The target is a TfoX N-terminal domain-containing protein from Haematobacter. Its site is mostly helical, with a short loop and a little strand.

Target sequence: MGEWQGSAMAWETGLEQLLREDMEPFGHFGERRMFGGLAFFRQGNMMAGLISRGIFYRIGKAAAPAALALPGVSPFQMGRMRALGGIVLLGDEAAGDDMIRGDLLAQAIRFTDSLPAK

The binder is an antibody Fv, starting from: VH: EVQLVQSGAEVKKPGESLKISCKGSGYTFTSYLIGWVRQMPGKGLEWMGDIFPRTSYTTYSEKFKVQVTISADKSISTAYLQWSSLKASDTAMYYCARAMIGITSGGSERGEYWGQGTLVTVSS VL: DIVMTQTPLSLSVTPGQPASISCRSSQSFLDSNGYTSLHWYLQKPGQSPQLLIYKVSNRASGVPDRFSGSGSGTDFTLKISRVEAEDVGVYYCSQRSYRPITFGQGTKVEIK

This is the structural model for those sequences.
């Protein structure tokens, strides 16, 4: 595993810039500081976000198995989010792969847009 | 060079189906949103919706959501706009456009490009 | 939906003189990056729209520097420092920070 010199406290600013650039073509997202990082929302549903060790994407239980076969993708679990399932983490080292980031983001938007608005 | 080439003009009757196309070339088709824009005769521009061809994720303007279907075939770099039953009020010019910014750095070429337009005439 | 309102709707300009087009939005529209995705387009007679200005003030590739954009919040302006014959057509402002993407009604610019 590569050494990532990001902050132990907050999301890495490089990863935040990458995710925000990925999101730009899709327009506006709600956002909130959560989990020691930053989370993005679609219609009140958490879609994706940043923690110190990577970018998490809520892609749904049906899509998660294929995503977990991608390099640097692992299950994401924390408290209430563990109970939801269908959340994957793209590790900070693997987050440099534009194709994986783009695929996971599009899946996360599609999944969270299928949910009832909150 | 980036190009969006649309299918030719159509003359149809009310109730008929229609599928028009927009073929992208000179760039990575699956890395950019393709949008559809309507221009009724003598009127301004109206966004109808867009598609991300890699995943087929689509977004529609509420006005057009039940009127048309937007789709793509990434194997031939082509987006589509489709009606199941045309109305006379669908008479318009229809443009496809590629978003200026790609969704990843795999879409690093920047620029917004428009197709030449497809004139659809629906008359009884 | 964010309503985009252009003024004037028609503009007749002596060649070589400046022109100014206003675009107002019904609300501000920052995207998640803090940018205002306010774009300007020109549709020349018989042609597809072409992007002139993106994100308020950035000229698209190949656009002459006589075109400039400015504004913030809900008020935006396109200026042409010296109108030329090739600048005739209909100008549109548009926002794309929020779906649905919306356009102004257009401003027809012609030479008198």
């Amino acid at each position: 595993m590569g050494e990532w010199q990001g902050s132990a406290m907050a999301w890495e600013t490089g990863l935040e810039q990458l995710l925000r650039e990925d999101m730009e073509p899709f327009g506006h997202f709600g956002e909130r500081r959560m989990f020691g990082g930053l989370a993005f929302f679609r219609q009140g549903n958490m879609m994706a976000g940043l923690i110190s060790r990577g970018i998490f994407y809520r892609i749904g239980k049906a899509a998660a198995p294929a995503a977990l076969a991608l390099p640097g993708v692992s299950p994401f679990q924390m408290g209430r989010m563990r109970a939801l399932g269908g959340i994957v983490l793209l590790g900070d080292e693997a987050a440099g792969d534009d194709m994986i980031r783009g695929d996971l983001l599009a899946q996360a938007i599609r999944f969270t847009d299928s949910l009832p608005a909150k | 060079e980036v190009q969006l080439v649309q299918s030719g003009a159509e003359v149809k009757k009310p109730g008929e189906s229609l599928k028009i196309s927009c073929k992208g070339s000179g760039y990575t088709f699956t890395s950019y949103l393709i949008g559809w824009v309507r221009q009724m005769p003598g009127k301004g521009l109206e966004w109808m919706g867009d598609i991300f061809p890699r995943t087929s994720y689509t977004t529609y303007s509420e006005k057009f959501k039940v009127q048309v279907t937007i789709s793509a075939d990434k194997s031939i770099s082509t987006a589509y706009l489709q009606w199941s039953s045309l109305k006379a009020s669908d008479t318009a010019m229809y443009y496809c456009a590629r978003a200026m910014i790609g969704i990843t750095s795999g879409g690093s070429e920047r620029g917004e490009y428009w197709g030449q337009g497809t004139l659809v005439t629906v008359s009884s | 939906d964010i309503v985009m309102t252009q003024t004037p709707l028609s503009l007749s300009v002596t060649p070589g003189q400046p022109a100014s087009i206003s675009c107002r939005s019904s609300q501000s529209f920052l995207d998640s990056n803090g940018y205002t995705s306010l774009h300007w387009y020109l549709q020349k007679p018989g042609q597809s729209p072409q992007l002139l200005i993106y994100k308020v003030s950035n000229r698209a590739s190949g656009v002459p520097d006589r075109f400039s954009g400015s504004g913030s919040g809900t008020d935006f302006t396109l200026k042409i420092s010296r109108v030329e014959a090739e600048d005739v057509g209909v100008y549109y402002c548009s926002q794309r920070s929020y779906r649905p993407i919306t356009f102004g009604q257009g401003t027809k610019v012609e030479i008198k």

The site spans helical residues from L18 to F26, the loop G27 to F29, strand residue E31, and helical residues from G96 to D113. Binder residues are marked heavy or light, and unmarked residues are the target's. Numbering is sequential along each chain. All structures and outcomes here are computed, not measured in an experiment.

Problem: Heavy G106 has no steady target contact, and light D31 sits near E24, another negative charge. Would you keep heavy G106S + light D31S or drop it?

Solution: Keep it; predicted binding improves, and this becomes the current lead. Heavy S106 makes no steady contact, and light S31 grazes H28. Nearby packing shifts, with heavy L33 and F52 replacing heavy Y57 against the target's F26. Relief of charge repulsion is a plausible cause, though neither substitution is tested alone.

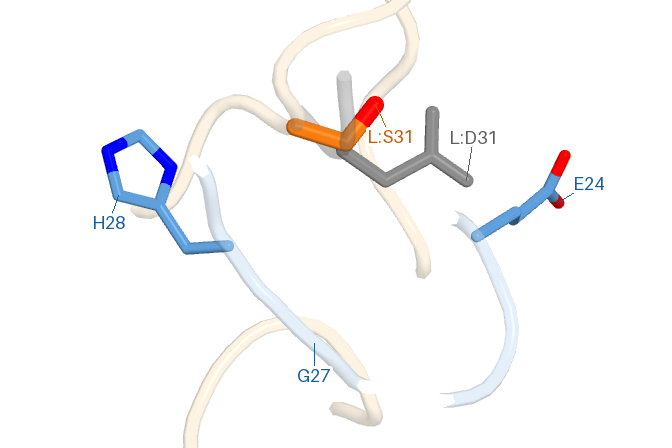
Light D31S near E24, G27 and H28, with the old side chain gray, the new one orange and target residues blue. Throughout, dashed lines are the polar contacts of just the one model drawn; the discussion ignores those that don't recur across predictions.

Problem: Light R99, in CDR-L3, hydrogen-bonds to the P25 backbone and rests against F26. Is light R99W likely to harm binding?

Solution: Yes, it is predicted to be very harmful. The candidate cannot be placed reliably on the target, so its contacts are unknown. Tryptophan probably cannot reproduce arginine's flexible reach to the backbone.

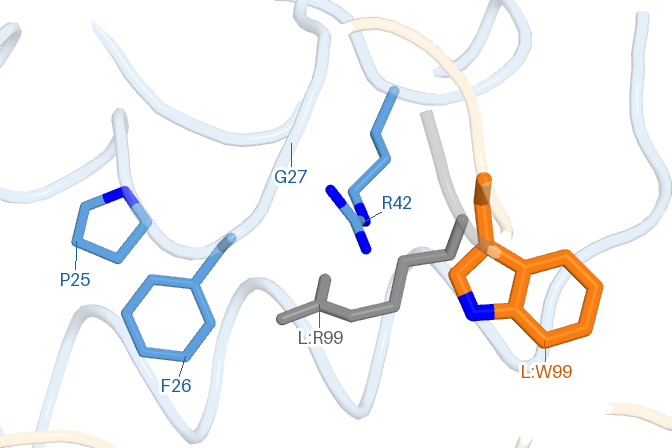
Light R99W, laid onto the earlier pose, with P25, F26, G27 and R42.

Problem: Heavy S56, in CDR-H2, only brushes R110. Is binding stronger or weaker with heavy S56W?

Solution: Neither; it is predicted to be about equal, and the current lead stays. The tryptophan finds no lasting contact, so its extra surface apparently goes unused.

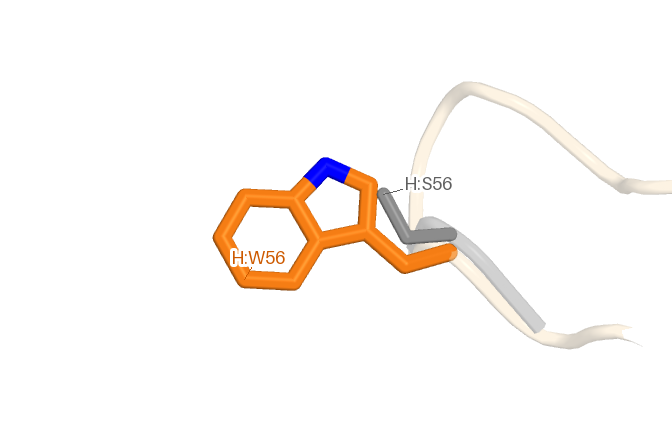
Heavy S56W, with no target residue close enough to draw.

Problem: Heavy T55, in CDR-H2, lies against A106 and hydrogen-bonds through its backbone to R110. What happens to affinity with heavy T55I?

Solution: Predicted affinity rises, and the substitution is carried forward. Isoleucine keeps the backbone bond and touches A106, Q107 and R110. A larger nonpolar side chain probably covers this helix better, since even polar residues offer carbon stems to pack against.

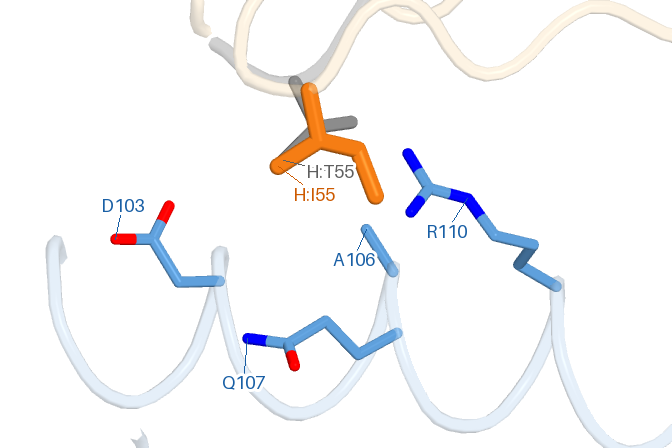
Heavy T55I beside D103, A106, Q107 and R110.

Problem: Light S32, in CDR-L1, makes a backbone hydrogen bond to R20. Does binding go down after light S32G?

Solution: No, predicted binding goes up, and this becomes the current lead. Glycine makes the same bond, so the contacts do not explain the gain. Its backbone freedom may help the loop settle.

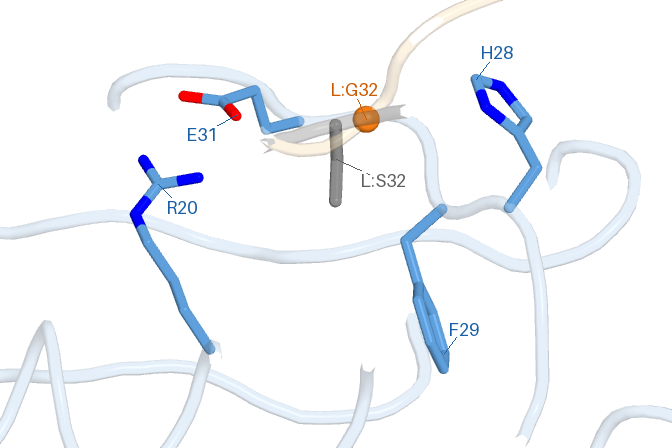
Light S32G beside R20, H28, F29 and E31.

Problem: Heavy R54, in CDR-H2, forms a salt bridge with D103 and lies along M99, G102 and D103. Heavy T104, in CDR-H3, skims L18, D22, D98 and R101. Would you keep heavy R54Y + heavy T104H?

Solution: Drop it; predicted binding suffers badly. The tyrosine hydrogen-bonds to D103 and touches A106, while the histidine meets M99 and G102. Losing the salt bridge may outweigh these contacts, but the two effects are not separated.

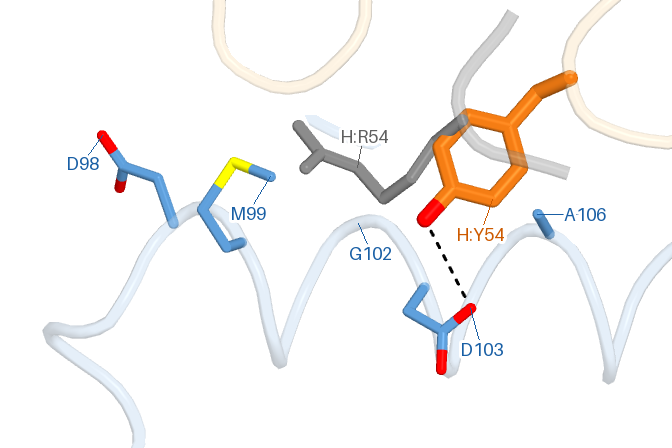
Heavy R54Y with D98, M99, G102, D103 and A106.

Problem: Heavy Y57, in CDR-H2, leans on I109 and R110 and hydrogen-bonds to D113. Is heavy Y57G likely to be harmful?

Solution: Yes, a large loss is predicted. Glycine holds no steady contact. The tyrosine seems to do two jobs, covering the helix with its ring and reaching an acid with its hydroxyl.

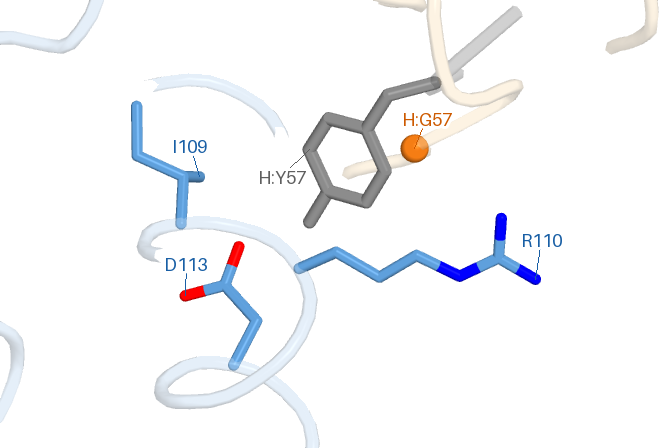
Heavy Y57G with I109, R110 and D113.

Problem: Heavy R54K keeps the positive charge where arginine pairs with D103 and touches M99 and G102. Is binding stronger or weaker?

Solution: Much weaker, by prediction. Lysine hydrogen-bonds to the M99 backbone and touches D103, but forms no salt bridge. Charge alone appears insufficient; arginine's broad, flat tip probably allows pairing and packing at once.

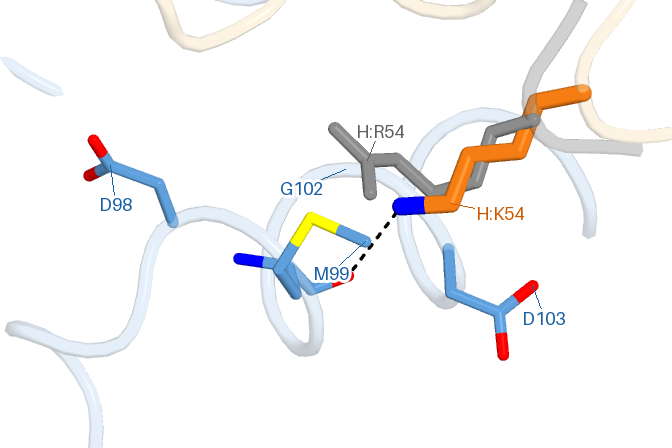
Heavy R54K with D98, M99, G102 and D103.

Problem: Heavy L33, in CDR-H1, sits against P25 and F26. What happens to affinity with heavy L33A?

Solution: Predicted affinity falls sharply. No trustworthy pose emerges, so the reason is uncertain, but alanine is probably too short to cover this hydrophobic patch.

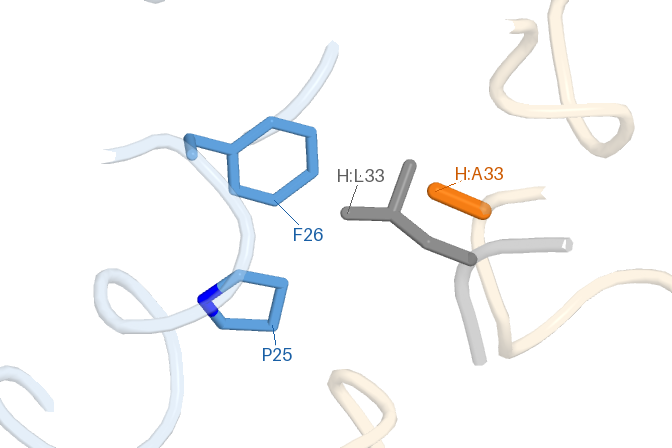
Heavy L33A with P25 and F26.

Problem: Heavy L33 covers P25 and F26, while light Y98, in CDR-L3, rests on H28. Does binding go down after heavy L33V + light Y98T?

Solution: Yes, predicted binding drops a long way. Valine still reaches both partners, but threonine has no steady contact, and light G32 loses its bond to R20. The missing ring against H28 may be responsible, though the shorter valine could contribute.

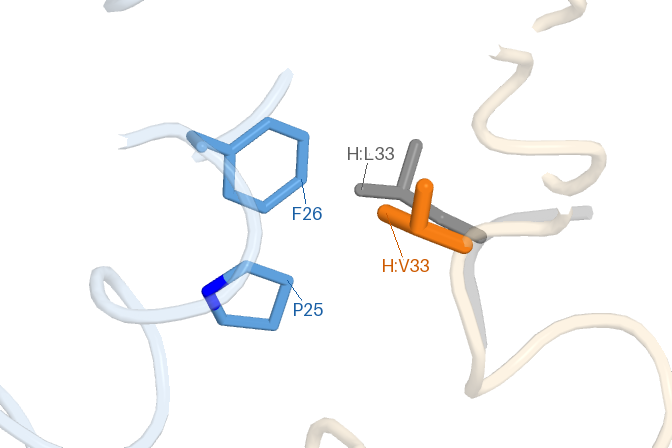
Heavy L33V with P25 and F26.

Problem: In CDR-L1, light S31 grazes H28 and light G32 bonds through its backbone to R20. Would you keep light S31G + light G32L?

Solution: Either way; predicted binding hardly shifts, and the current lead stays. Light G31 has no stable contact, while light L32 trades the R20 bond for packing against M23 and F29. The gains and losses may cancel.

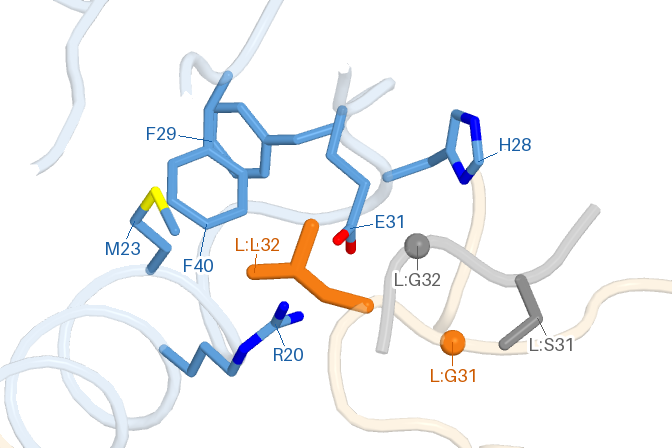
Light S31G + light G32L with R20, M23, H28, F29, E31 and F40.

Problem: Heavy I101, in CDR-H3, touches P25, and light K55, in CDR-L2, forms a salt bridge with E24. Is heavy I101N + light K55N likely to be harmful?

Solution: No, it is predicted to be neutral, and it is not carried forward. The salt bridge disappears, but heavy N101 hydrogen-bonds to E24, heavy A99 meets P25, and heavy T104 bonds to D98. These replacements plausibly compensate.

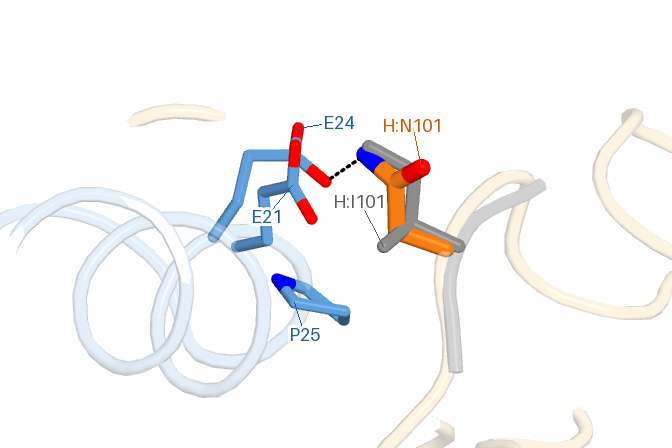
Heavy I101N with E21, E24 and P25.

Problem: Light N33, in CDR-L1, brushes R20 and E24. Light S97, in CDR-L3, shares a backbone-to-backbone hydrogen bond with H28. Does light N33R + light S97G bind more strongly or more weakly?

Solution: More weakly, by prediction. The arginine only skims R20 and E31, and the glycine keeps the H28 bond. However, light L30 and light G32 lose their backbone bonds to H28 and R20, suggesting that CDR-L1 is unsettled.

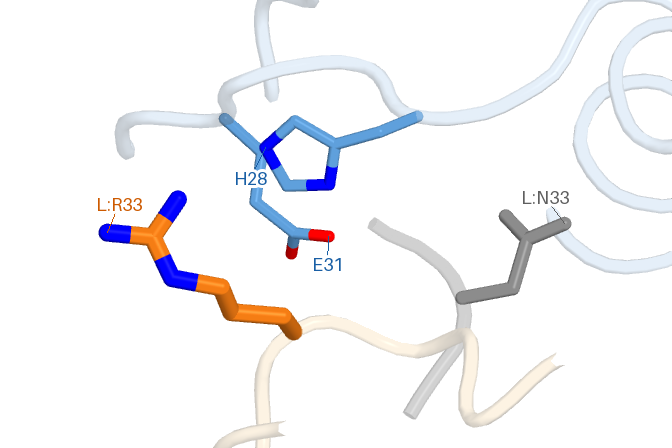
Light N33R near H28 and E31, with the old binder laid onto the new pose.

Problem: Heavy F52, in CDR-H2, spans F26, G102 and A106, while light N33 lightly touches R20 and E24. What happens to affinity with heavy F52L + light N33D?

Solution: Predicted affinity falls steeply. Leucine retains only F26, aspartate has no steady contact, and both CDR-L1 backbone bonds vanish. Reduced packing or an acid near E24 could each be costly, and this pair cannot distinguish them.

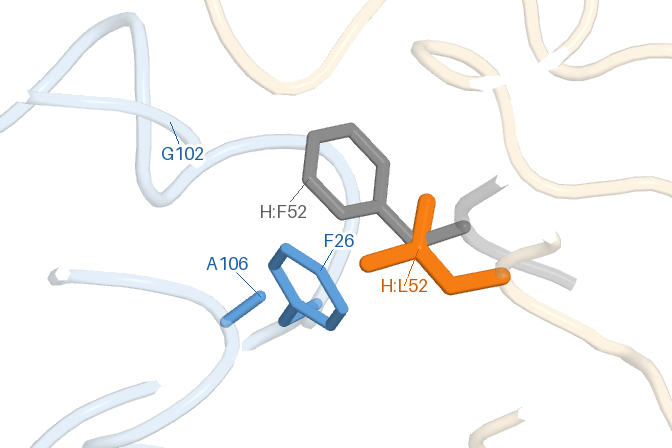
Heavy F52L with F26, G102 and A106.

Problem: Light G32 bonds to R20, and light R99 engages the P25 backbone and F26. Does binding go down after light G32S + light R99S?

Solution: Yes, far down in the prediction. Neither serine keeps a steady contact, and light L30 loses its bond to H28. Both substitutions probably matter, as one reverses an earlier gain and the other removes arginine's reach.

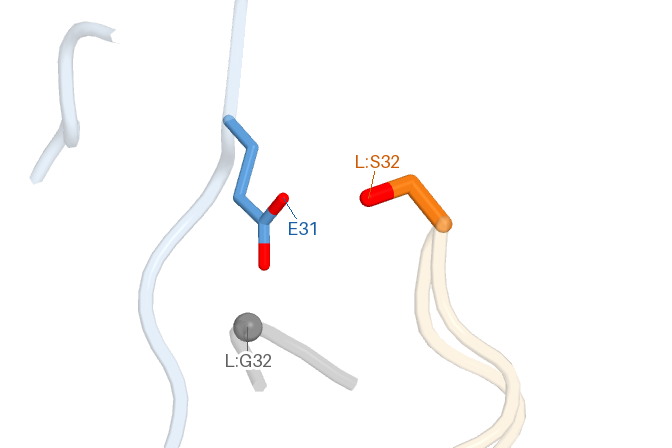
Light G32S near E31, with the old binder laid onto the new pose.

Problem: Heavy F52 lays its ring across F26, G102 and A106. Would you keep heavy F52L on its own?

Solution: Drop it; predicted binding suffers greatly even without light N33D. Leucine touches F26 and A106 but misses G102, and heavy R54 loses M99. The broad aromatic ring seems better at filling the space between the two helical stretches.

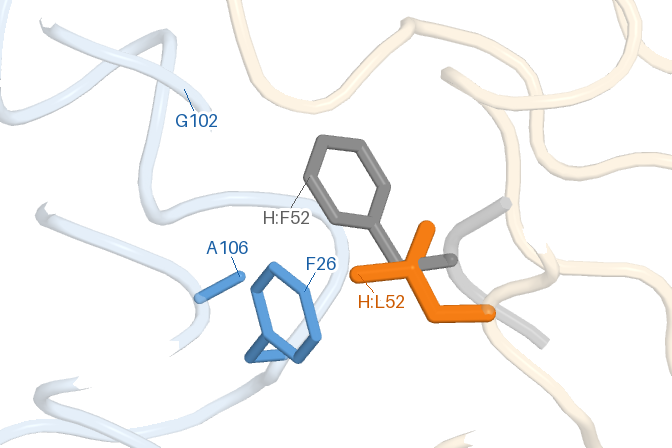
Heavy F52L alone, with F26, G102 and A106.

The best candidate overall carries heavy T55I + heavy G106S + light D31S + light S32G. It is predicted to bind far better than the start, with moderate confidence in its modelled interface.

Final sequence: VH: EVQLVQSGAEVKKPGESLKISCKGSGYTFTSYLIGWVRQMPGKGLEWMGDIFPRISYTTYSEKFKVQVTISADKSISTAYLQWSSLKASDTAMYYCARAMIGITSSGSERGEYWGQGTLVTVSS VL: DIVMTQTPLSLSVTPGQPASISCRSSQSFLSGNGYTSLHWYLQKPGQSPQLLIYKVSNRASGVPDRFSGSGSGTDFTLKISRVEAEDVGVYYCSQRSYRPITFGQGTKVEIK

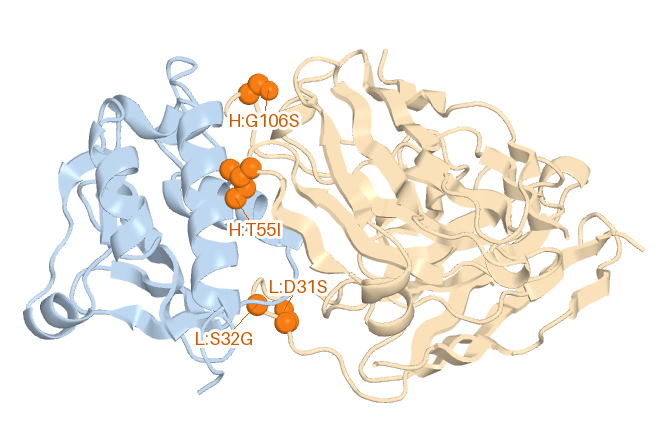
The final complex, with the target pale blue, the binder pale orange and side chains that differ from the start as orange spheres.

The predictions favor a binder that covers P25 and F26 with leucine at heavy 33, an aromatic ring at heavy 52, and arginine at light 99, which also bonds to the target's backbone. Along the other helical stretch, they favor arginine at heavy 54 for D103, nonpolar isoleucine at heavy 55 for A106 and Q107, and tyrosine at heavy 57 for I109, R110 and D113.

Around R20 and H28, they favor backbone hydrogen bonds from light 30, 32 and 97, with glycine preferred over serine at light 32. A small uncharged residue at light 31 and a ring at light 98 probably help, though that evidence comes from paired substitutions. Heavy 56 tolerates tryptophan, and the salt bridge from light K55 appears replaceable when other contacts form.

The predictions argue against shrinking the main packing residues, replacing either key arginine (even with lysine at heavy 54) and, more tentatively, placing acidic side chains near E24.